The binder covers a mixed surface on a DUF4828 domain-containing protein from Lacticaseibacillus: hydrophobic and aromatic side chains on strands and loops, beside an acidic patch around a short helix.

Target sequence: MHNLIKGLKNSVPHRHHRHGNPAPTPMETLAQQYTGRYAFLDELTNKTHQIVVSKDLAIKIDGRVLPGTVTGISTDRLTFLDHYGYQLIITNGESGPTKVYDEAEDTTYNIIAPTTPTDES

Starting design, a 69-residue minibinder: EEEEETEEERFRRFKELLAALRRGDPEEFKRRYLEMAPELPGFFRSRFKRMIKRAAKREGREAFIELIQ

Structure prediction before any mutation:
């Protein structure tokens, strides 16, 4: 069923399925690149914190929701505007998010391995 | 049902804390800070402290930073 010559019209784009399972939207595809549970080190306190980005792009830090909304998303970064008007910017790398800039603190945190895997239990 | 502090109410309390800072009222500033900071866990408390320290410097109230050590 797959085309092997570019001159053949691509058989119905693979994102369009025949069985009733809907394909992800472009936004859902971008969101998946950021969705996950990550850790970062706050060097001033020497404490590791957890940041969770959900599939609907809610952001939690240490289990607490950061009120706000996503204002921009691309393959390179996700921009989130908190309720007080400060940006949180997550920079994406080849293996997932690598940095979090918090405008409220004017601080960039490096993402490290998560402290608690989400797929346990 | 659990009573929720609205995002609007939290923002109002933050603005009132900043207003005490701008007025240069150390007792009100300290009281308002100490009421809000313990409600915030972990990273959020540290973030809040750093936000308020930055605000104090902007307002020329660096001496107030000692009040929230």
């Amino acid at each position: 069923m797959h085309n092997l010559i570019k001159g053949l019209k691509n058989s119905v784009p693979h994102r369009h399925h025949r069985h009733g399972n809907p394909a992800p939207t472009p936004m859902e595809t971008l969101a998946q690149q950021y969705t996950g549970r990550y850790a970062f080190l706050d060097e001033l306190t020497n404490k590791t914190h957890q940041i969770v980005v959900s599939k609907d792009l809610a952001i939690k830090i240490d289990g607490r929701v950061l009120p706000g909304t996503v204002t921009g998303i691309s393959t390179d970064r996700l921009t989130f505007l908190d309720h007080y008007g400060y940006q949180l910017i997550i920079t994406n790398g080849e293996s997932g998010p690598t940095k979090v800039y918090d405008e409220a603190e004017d601080t960039t945190y490096n993402i490290i391995a998560p402290t608690t895997p989400t797929d346990e239990s | 049902e659990e009573e929720e502090e609205t995002e609007e109410e939290r923002f109002r309390r933050f603005k009132e804390l900043l207003a005490a800072l701008r007025r240069g009222d150390p007792e009100e500033f300290k009281r308002r800070y100490l009421e809000m900071a313990p409600e915030l866990p972990g990273f959020f408390r540290s973030r809040f402290k750093r936000m308020i320290k930055r605000a104090a410097k902007r307002e020329g109230r660096e001496a107030f930073i000692e009040l929230i050590q």

All structures and binding outcomes here are computed predictions, and none has been measured. Each variant is built on the incumbent, the best design so far. Swaps are always in the binder, and target residues are labelled as such.

## Variant 1

The swaps are glutamine in place of Glu7, glutamate in place of Phe11 and histidine in place of Arg50. Glu7 touches target Pro67 and His83, Phe11 meets target His83 and Tyr84, and Arg50 forms salt bridges to target Asp42 and Glu105. The variant comes out far behind in the prediction, with no reliable pose. Putting charge into an aromatic contact may contribute.

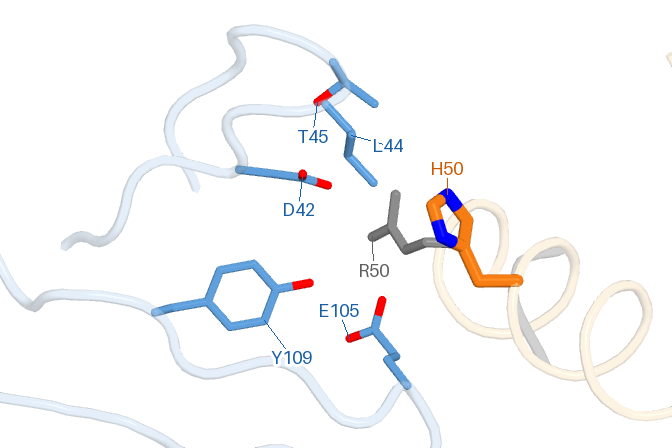
Histidine in place of Arg50, overlaid on the incumbent's pose near target Asp42 and Glu105, with the old side chain gray, the new orange and target residues blue. Each close-up shows one of several predicted models, with close polar atoms joined by dashes; some don't hold up in repeat predictions, and the text doesn't count them.

## Variant 2

Here aspartate stands in place of Glu7, tyrosine in place of Glu39 and alanine in place of Arg47. Glu39 grazes target Arg64, while Arg47 pairs with target Asp82 and Asp102. The prediction puts this far behind, its placement uncertain. Alanine cannot form either salt bridge, a plausible cost.

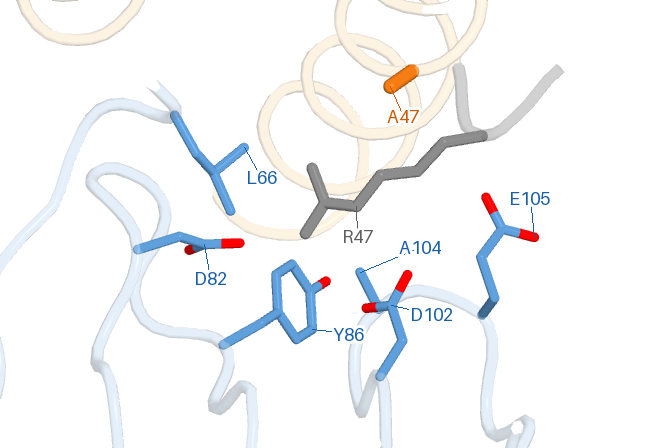
Alanine in place of Arg47, with target Asp82 and Asp102.

## Variant 3

This variant has tyrosine in place of Phe11, glutamine in place of Arg50 and leucine in place of Pro41, a loop residue resting against target Arg64. It comes out behind in the prediction and lacks a dependable pose. Losing proline might loosen the loop leading into the binder's third helix.

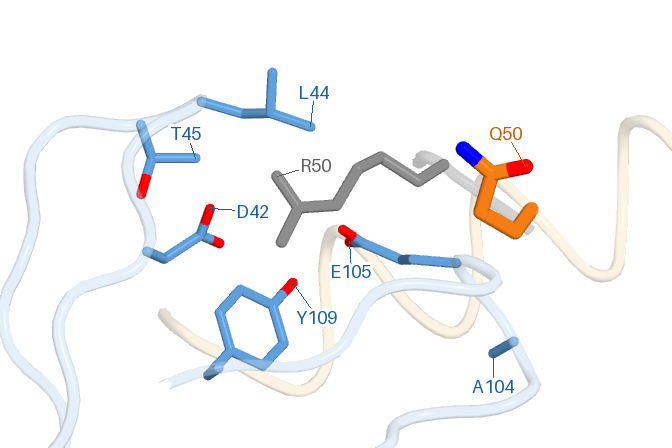
Glutamine in place of Arg50, with target Asp42, Glu105 and Tyr109.

## Variant 4

Histidine goes in place of Phe11, methionine in place of Phe43 and histidine in place of Arg47. Phe43 sits among target Phe40, His49, Ile61 and Tyr109. Predicted binding falls far behind, and the docking is unclear. Histidine is shorter than arginine and mostly neutral, so it probably serves the two target aspartates poorly.

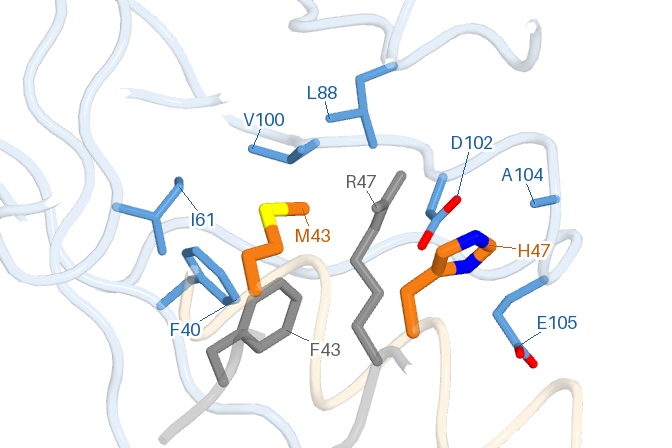
Methionine in place of Phe43 and histidine in place of Arg47, with target Phe40, Ile61 and Asp102.

## Variant 5

The swaps are leucine in place of Glu8, which has no stable target contact, tyrosine in place of Phe11 and lysine in place of Phe43. The result lands far behind in the prediction, without a settled pose. Burying lysine's charge in the largely hydrophobic pocket of Phe43 is likely costly.

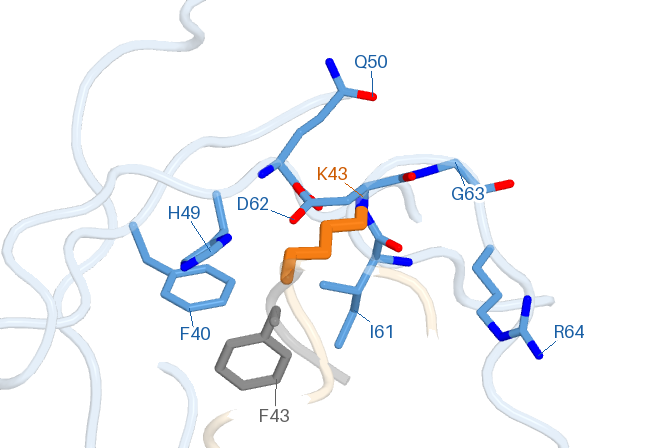
Lysine in place of Phe43, overlaid on the incumbent's pose near target Phe40, His49 and Ile61.

## Variant 6

Isoleucine in place of Pro41, beside target Arg64, accompanies lysine in place of Arg47, the partner of target Asp82 and Asp102. The pair comes out behind in the prediction, and no trustworthy pose emerges. Lysine keeps the charge but lacks arginine's broad guanidinium group, which may be needed to span both acids.

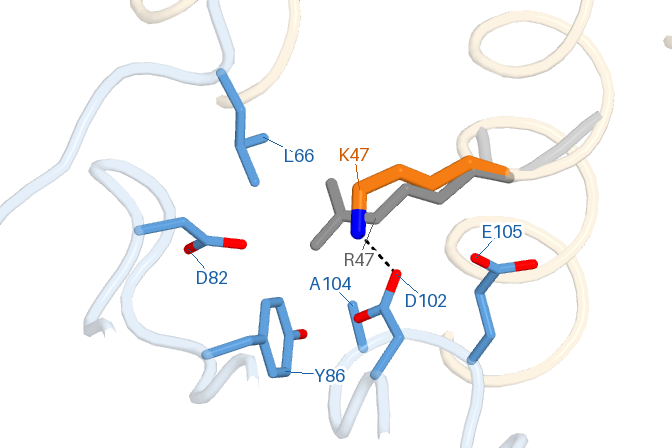
Lysine in place of Arg47, with target Asp82 and Asp102.

## Variant 7

The binder's first helix takes serine in place of Glu7, valine in place of Arg10 and tryptophan in place of Phe11. All three old residues lie along the target loop holding His83 and Tyr84, Arg10 only marginally. In the prediction this ends far behind, with no convincing placement. Tryptophan may be too bulky here.

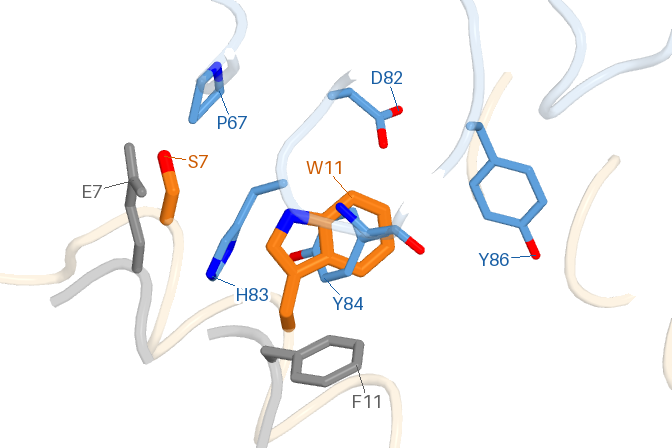
Serine in place of Glu7 and tryptophan in place of Phe11, overlaid on the incumbent's pose near target Pro67, His83 and Tyr84.

## Variant 8

This variant carries leucine in place of Phe11, tyrosine in place of Glu39 and leucine in place of Phe43. Both phenylalanines lie against target rings, and Glu39 is near target Arg64. It finishes far behind in the prediction, its pose unresolved. Hydrophobicity alone may not replace a flat aromatic face.

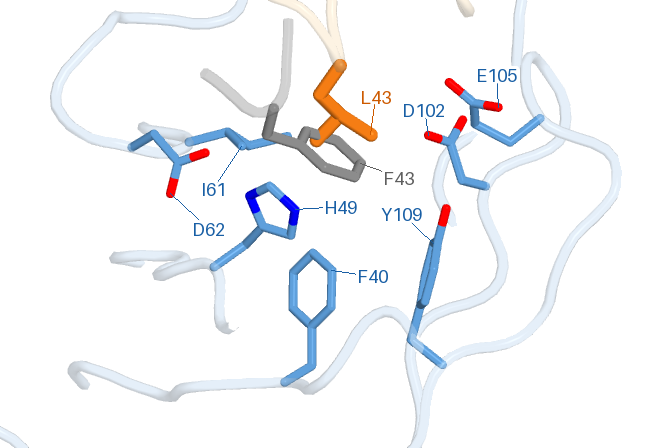
Leucine in place of Phe43, with target Phe40, His49 and Tyr109.

## Variant 9

The swaps are threonine in place of Glu8, aspartate in place of Phe44 and asparagine in place of Arg50. Phe44 covers target Ile61, Arg64 and Leu66. The prediction leaves the variant far behind and gives no firm pose. A carboxylate probably suits that greasy patch badly, despite the nearby arginine.

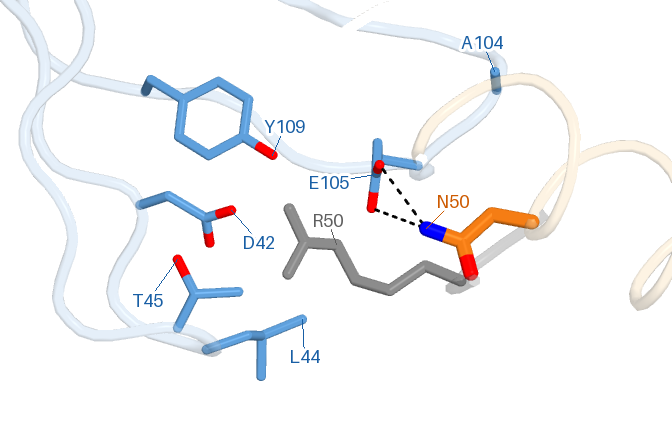
Asparagine in place of Arg50, with target Asp42, Leu44 and Glu105.

## Variant 10

Arginine goes in place of Glu8, lysine in place of Arg10 and valine in place of Phe43. Only Phe43, in its aromatic pocket, has substantial target contact. This one comes out behind in the prediction, with doubtful docking. Valine likely leaves the pocket underfilled.

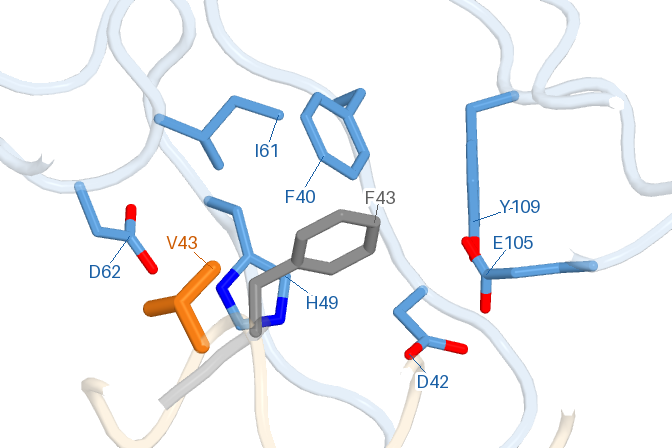
Valine in place of Phe43, overlaid on the incumbent's pose near target Phe40, Ile61 and Tyr109.

## Variant 11

The swaps are leucine in place of Glu5, in a loop, and leucine in place of Arg32, in the second helix. Neither old residue touches the target consistently. The variant comes out ahead in the prediction and becomes the incumbent. The leucines make no lasting target contact either, so the interface does not explain the gain.

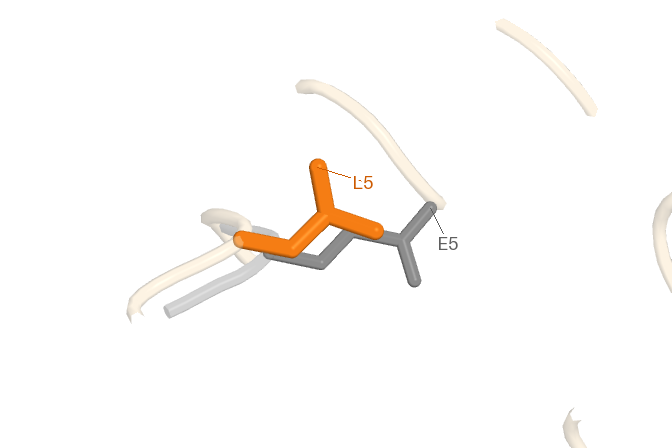
Leucine in place of Glu5, with no target residue near enough to draw.

## Variant 12

Lysine goes in place of Arg47 and in place of Arg54. The former bridges target Asp82 and Asp102, and the latter pairs with target Asp106 beside Glu105. Predicted binding drops far behind the new incumbent, with no secure pose. Charge is unchanged, so side-chain shape probably matters at one or both positions.

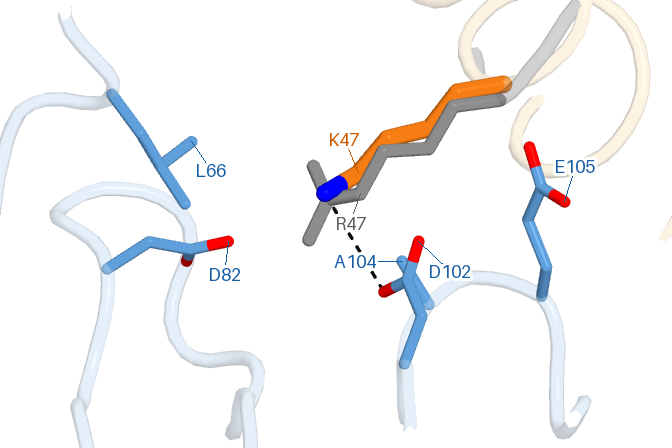
Lysine in place of Arg47, with target Asp82, Asp102 and Glu105.

## Variant 13

This variant combines alanine in place of Phe11, lysine in place of Arg47 and asparagine in place of Met51. Met51 nestles against target Tyr84, Tyr86 and Ala104. The combination is far behind in the prediction and cannot be placed reliably. It strips away two hydrophobic side chains and alters the salt bridges, any of which could hurt.

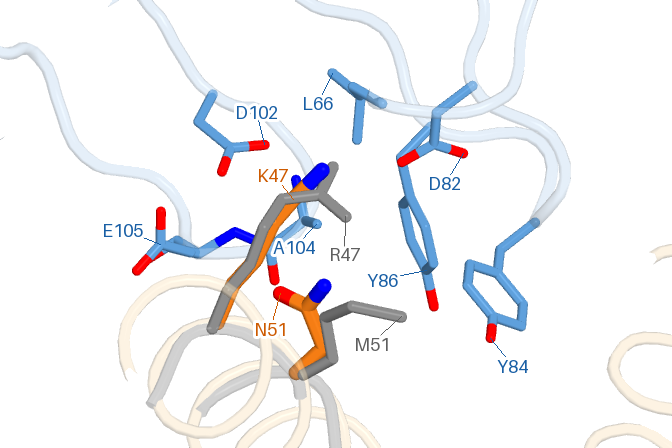
Lysine in place of Arg47 and asparagine in place of Met51, overlaid on the incumbent's pose near target Asp82, Tyr86 and Asp102.

## Variant 14

Aspartate in place of Pro41 comes with tyrosine in place of Phe44. Both old residues touch target Arg64, and Phe44 also meets target Ile61 and Leu66. The prediction sets the variant far behind, with an uncertain pose. The binder's loop may lose rigidity, or the hydroxyl may sit badly on nonpolar neighbours.

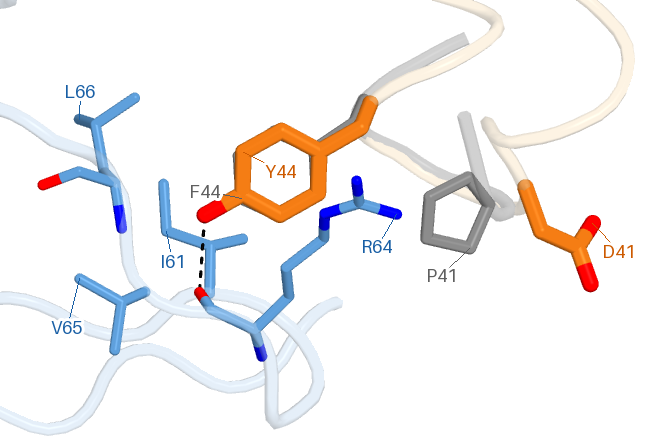
Tyrosine in place of Phe44 and aspartate in place of Pro41, with target Ile61, Arg64 and Leu66.

## Variant 15

The swaps are leucine in place of Glu7, tyrosine in place of Phe14 and asparagine in place of Pro41. Glu7 hydrogen-bonds to target His83, and Phe14 leans on target Tyr84 and Tyr86. The variant comes out far behind in the prediction, lacking a credible pose. Losing the hydrogen bond or the proline could be responsible.

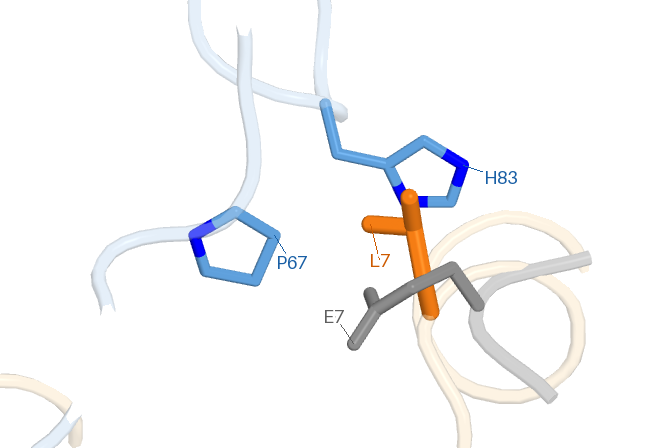
Leucine in place of Glu7, overlaid on the incumbent's pose near target Pro67 and His83.

## Variant 16

The third helix takes tyrosine in place of Phe43, serine in place of Arg50 and lysine in place of Arg54. Phe43 fills the aromatic pocket, while the arginines pair with target Asp42, Glu105 and Asp106. This comes out ahead in the prediction, and all three swaps carry forward.

Tyr43 keeps the pocket contacts and adds a hydrogen bond to target Asp102. Ser50 hydrogen-bonds to target Glu105, Lys54 shifts onto target Tyr86 and Ala104, and binder Glu39 gains a salt bridge to target Arg64. The added hydroxyl may help, though no swap is isolated. Both arginines prove replaceable in this combination, which points to position 47 as the likelier problem in variant 12.

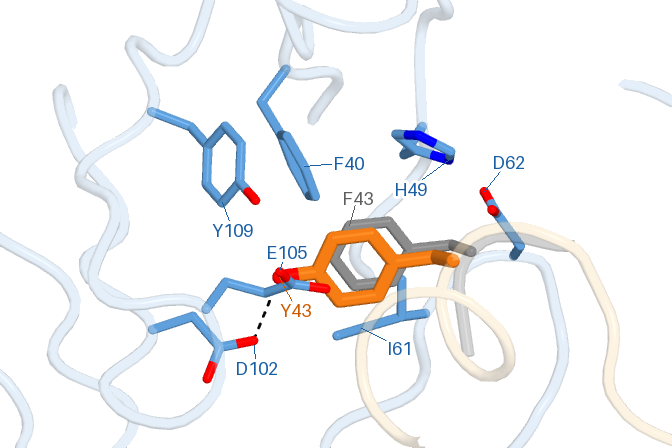
Tyrosine in place of Phe43, with target Phe40, His49, Asp102 and Tyr109.

## Variant 17

Valine goes in place of Phe14, aspartate in place of Glu39 and phenylalanine in place of Tyr43. The old residues engage target Tyr84, Arg64 and the pocket by Asp102, respectively. The variant trails far behind in the prediction, with no clear pose. The missing hydroxyl, the shorter acid and the lost ring are all possible causes.

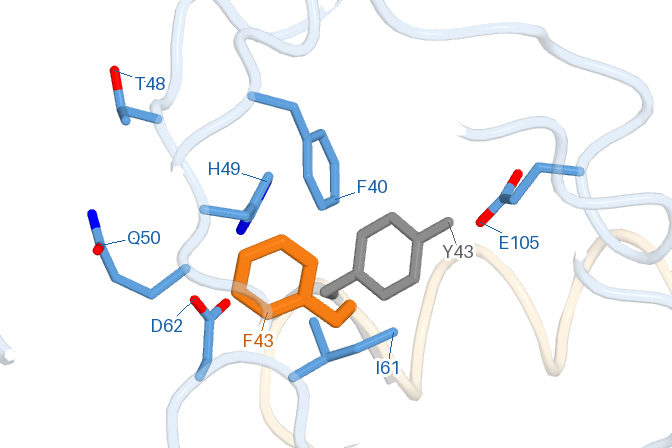
Phenylalanine in place of Tyr43, overlaid on the incumbent's pose near target Phe40, His49 and Ile61.

## Variant 18

The swaps are tyrosine in place of Phe14, methionine in place of Phe44 and glutamate in place of Ala55. Phe14 touches target Tyr84, Phe44 covers target Ile61, Arg64 and Leu66, and Ala55 has no regular partner. The prediction puts the variant ahead, making it the incumbent.

Tyr14 and Met44 keep those contacts, and Glu55 hydrogen-bonds to target Tyr86. Binder Tyr43 gains hydrogen bonds to target Tyr109 and, through backbone, Asp62. Flexible methionine may let the helix settle closer, but credit belongs to the set. Tyr14 also appeared in variant 15, so its effect cannot be judged apart from its companions.

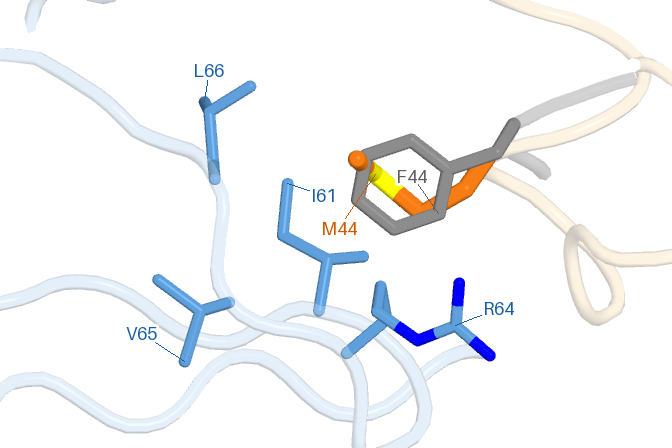
Methionine in place of Phe44, with target Ile61, Arg64 and Leu66.

## Variant 19

Asparagine goes in place of Arg10, which sits near the like charge of target Arg64, and tyrosine in place of Arg47, which bridges target Asp82 and Asp102. The variant comes out far behind in the prediction, without a reliable pose. Any relief from repulsion is probably outweighed by the lost salt bridges.

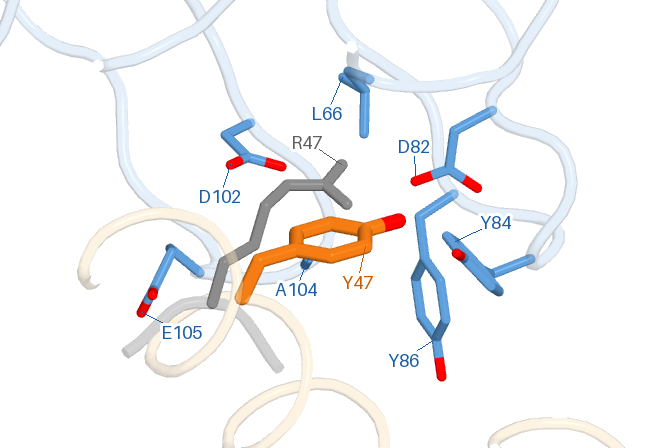
Tyrosine in place of Arg47, overlaid on the incumbent's pose near target Asp82, Tyr86 and Asp102.

## The overall best

Variant 18 is the best design, far ahead of the start in the prediction and with a confidently modelled interface. It carries Leu5, Tyr14, Leu32, Tyr43, Met44, Ser50, Lys54 and Glu55.

Final sequence: EEEELTEEERFRRYKELLAALRRGDPEEFKRLYLEMAPELPGYMRSRFKSMIKKEAKREGREAFIELIQ

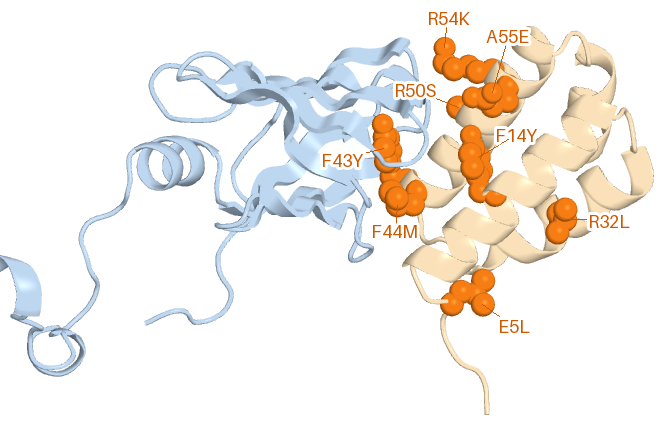
The final complex, target pale blue and binder pale orange, with side chains that differ from the start as orange spheres.

## What this target wants

The predictions favor an interface centred on the binder's third helix. They favor arginine at 47 for target Asp82 and Asp102, and an aromatic ring at 43, where tyrosine both fills the pocket and forms hydrogen bonds. Nonpolar side chains suit 44, over target Ile61 and Leu66, and 51, against target Tyr84, Tyr86 and Ala104. At the rim, Ser50, Lys54 and Glu55 serve without the original salt bridges.

Elsewhere they favor Phe11 and an aromatic residue at 14 against target Tyr84, and Pro41 and Glu39 beside target Arg64. Every variant replacing binder Glu7, Phe11, Pro41 or Arg47 falls behind, as do those with a nonaromatic residue at 43 or aspartate or tyrosine at 44. These are the swaps to avoid, though each came with others and none is individually shown to be at fault.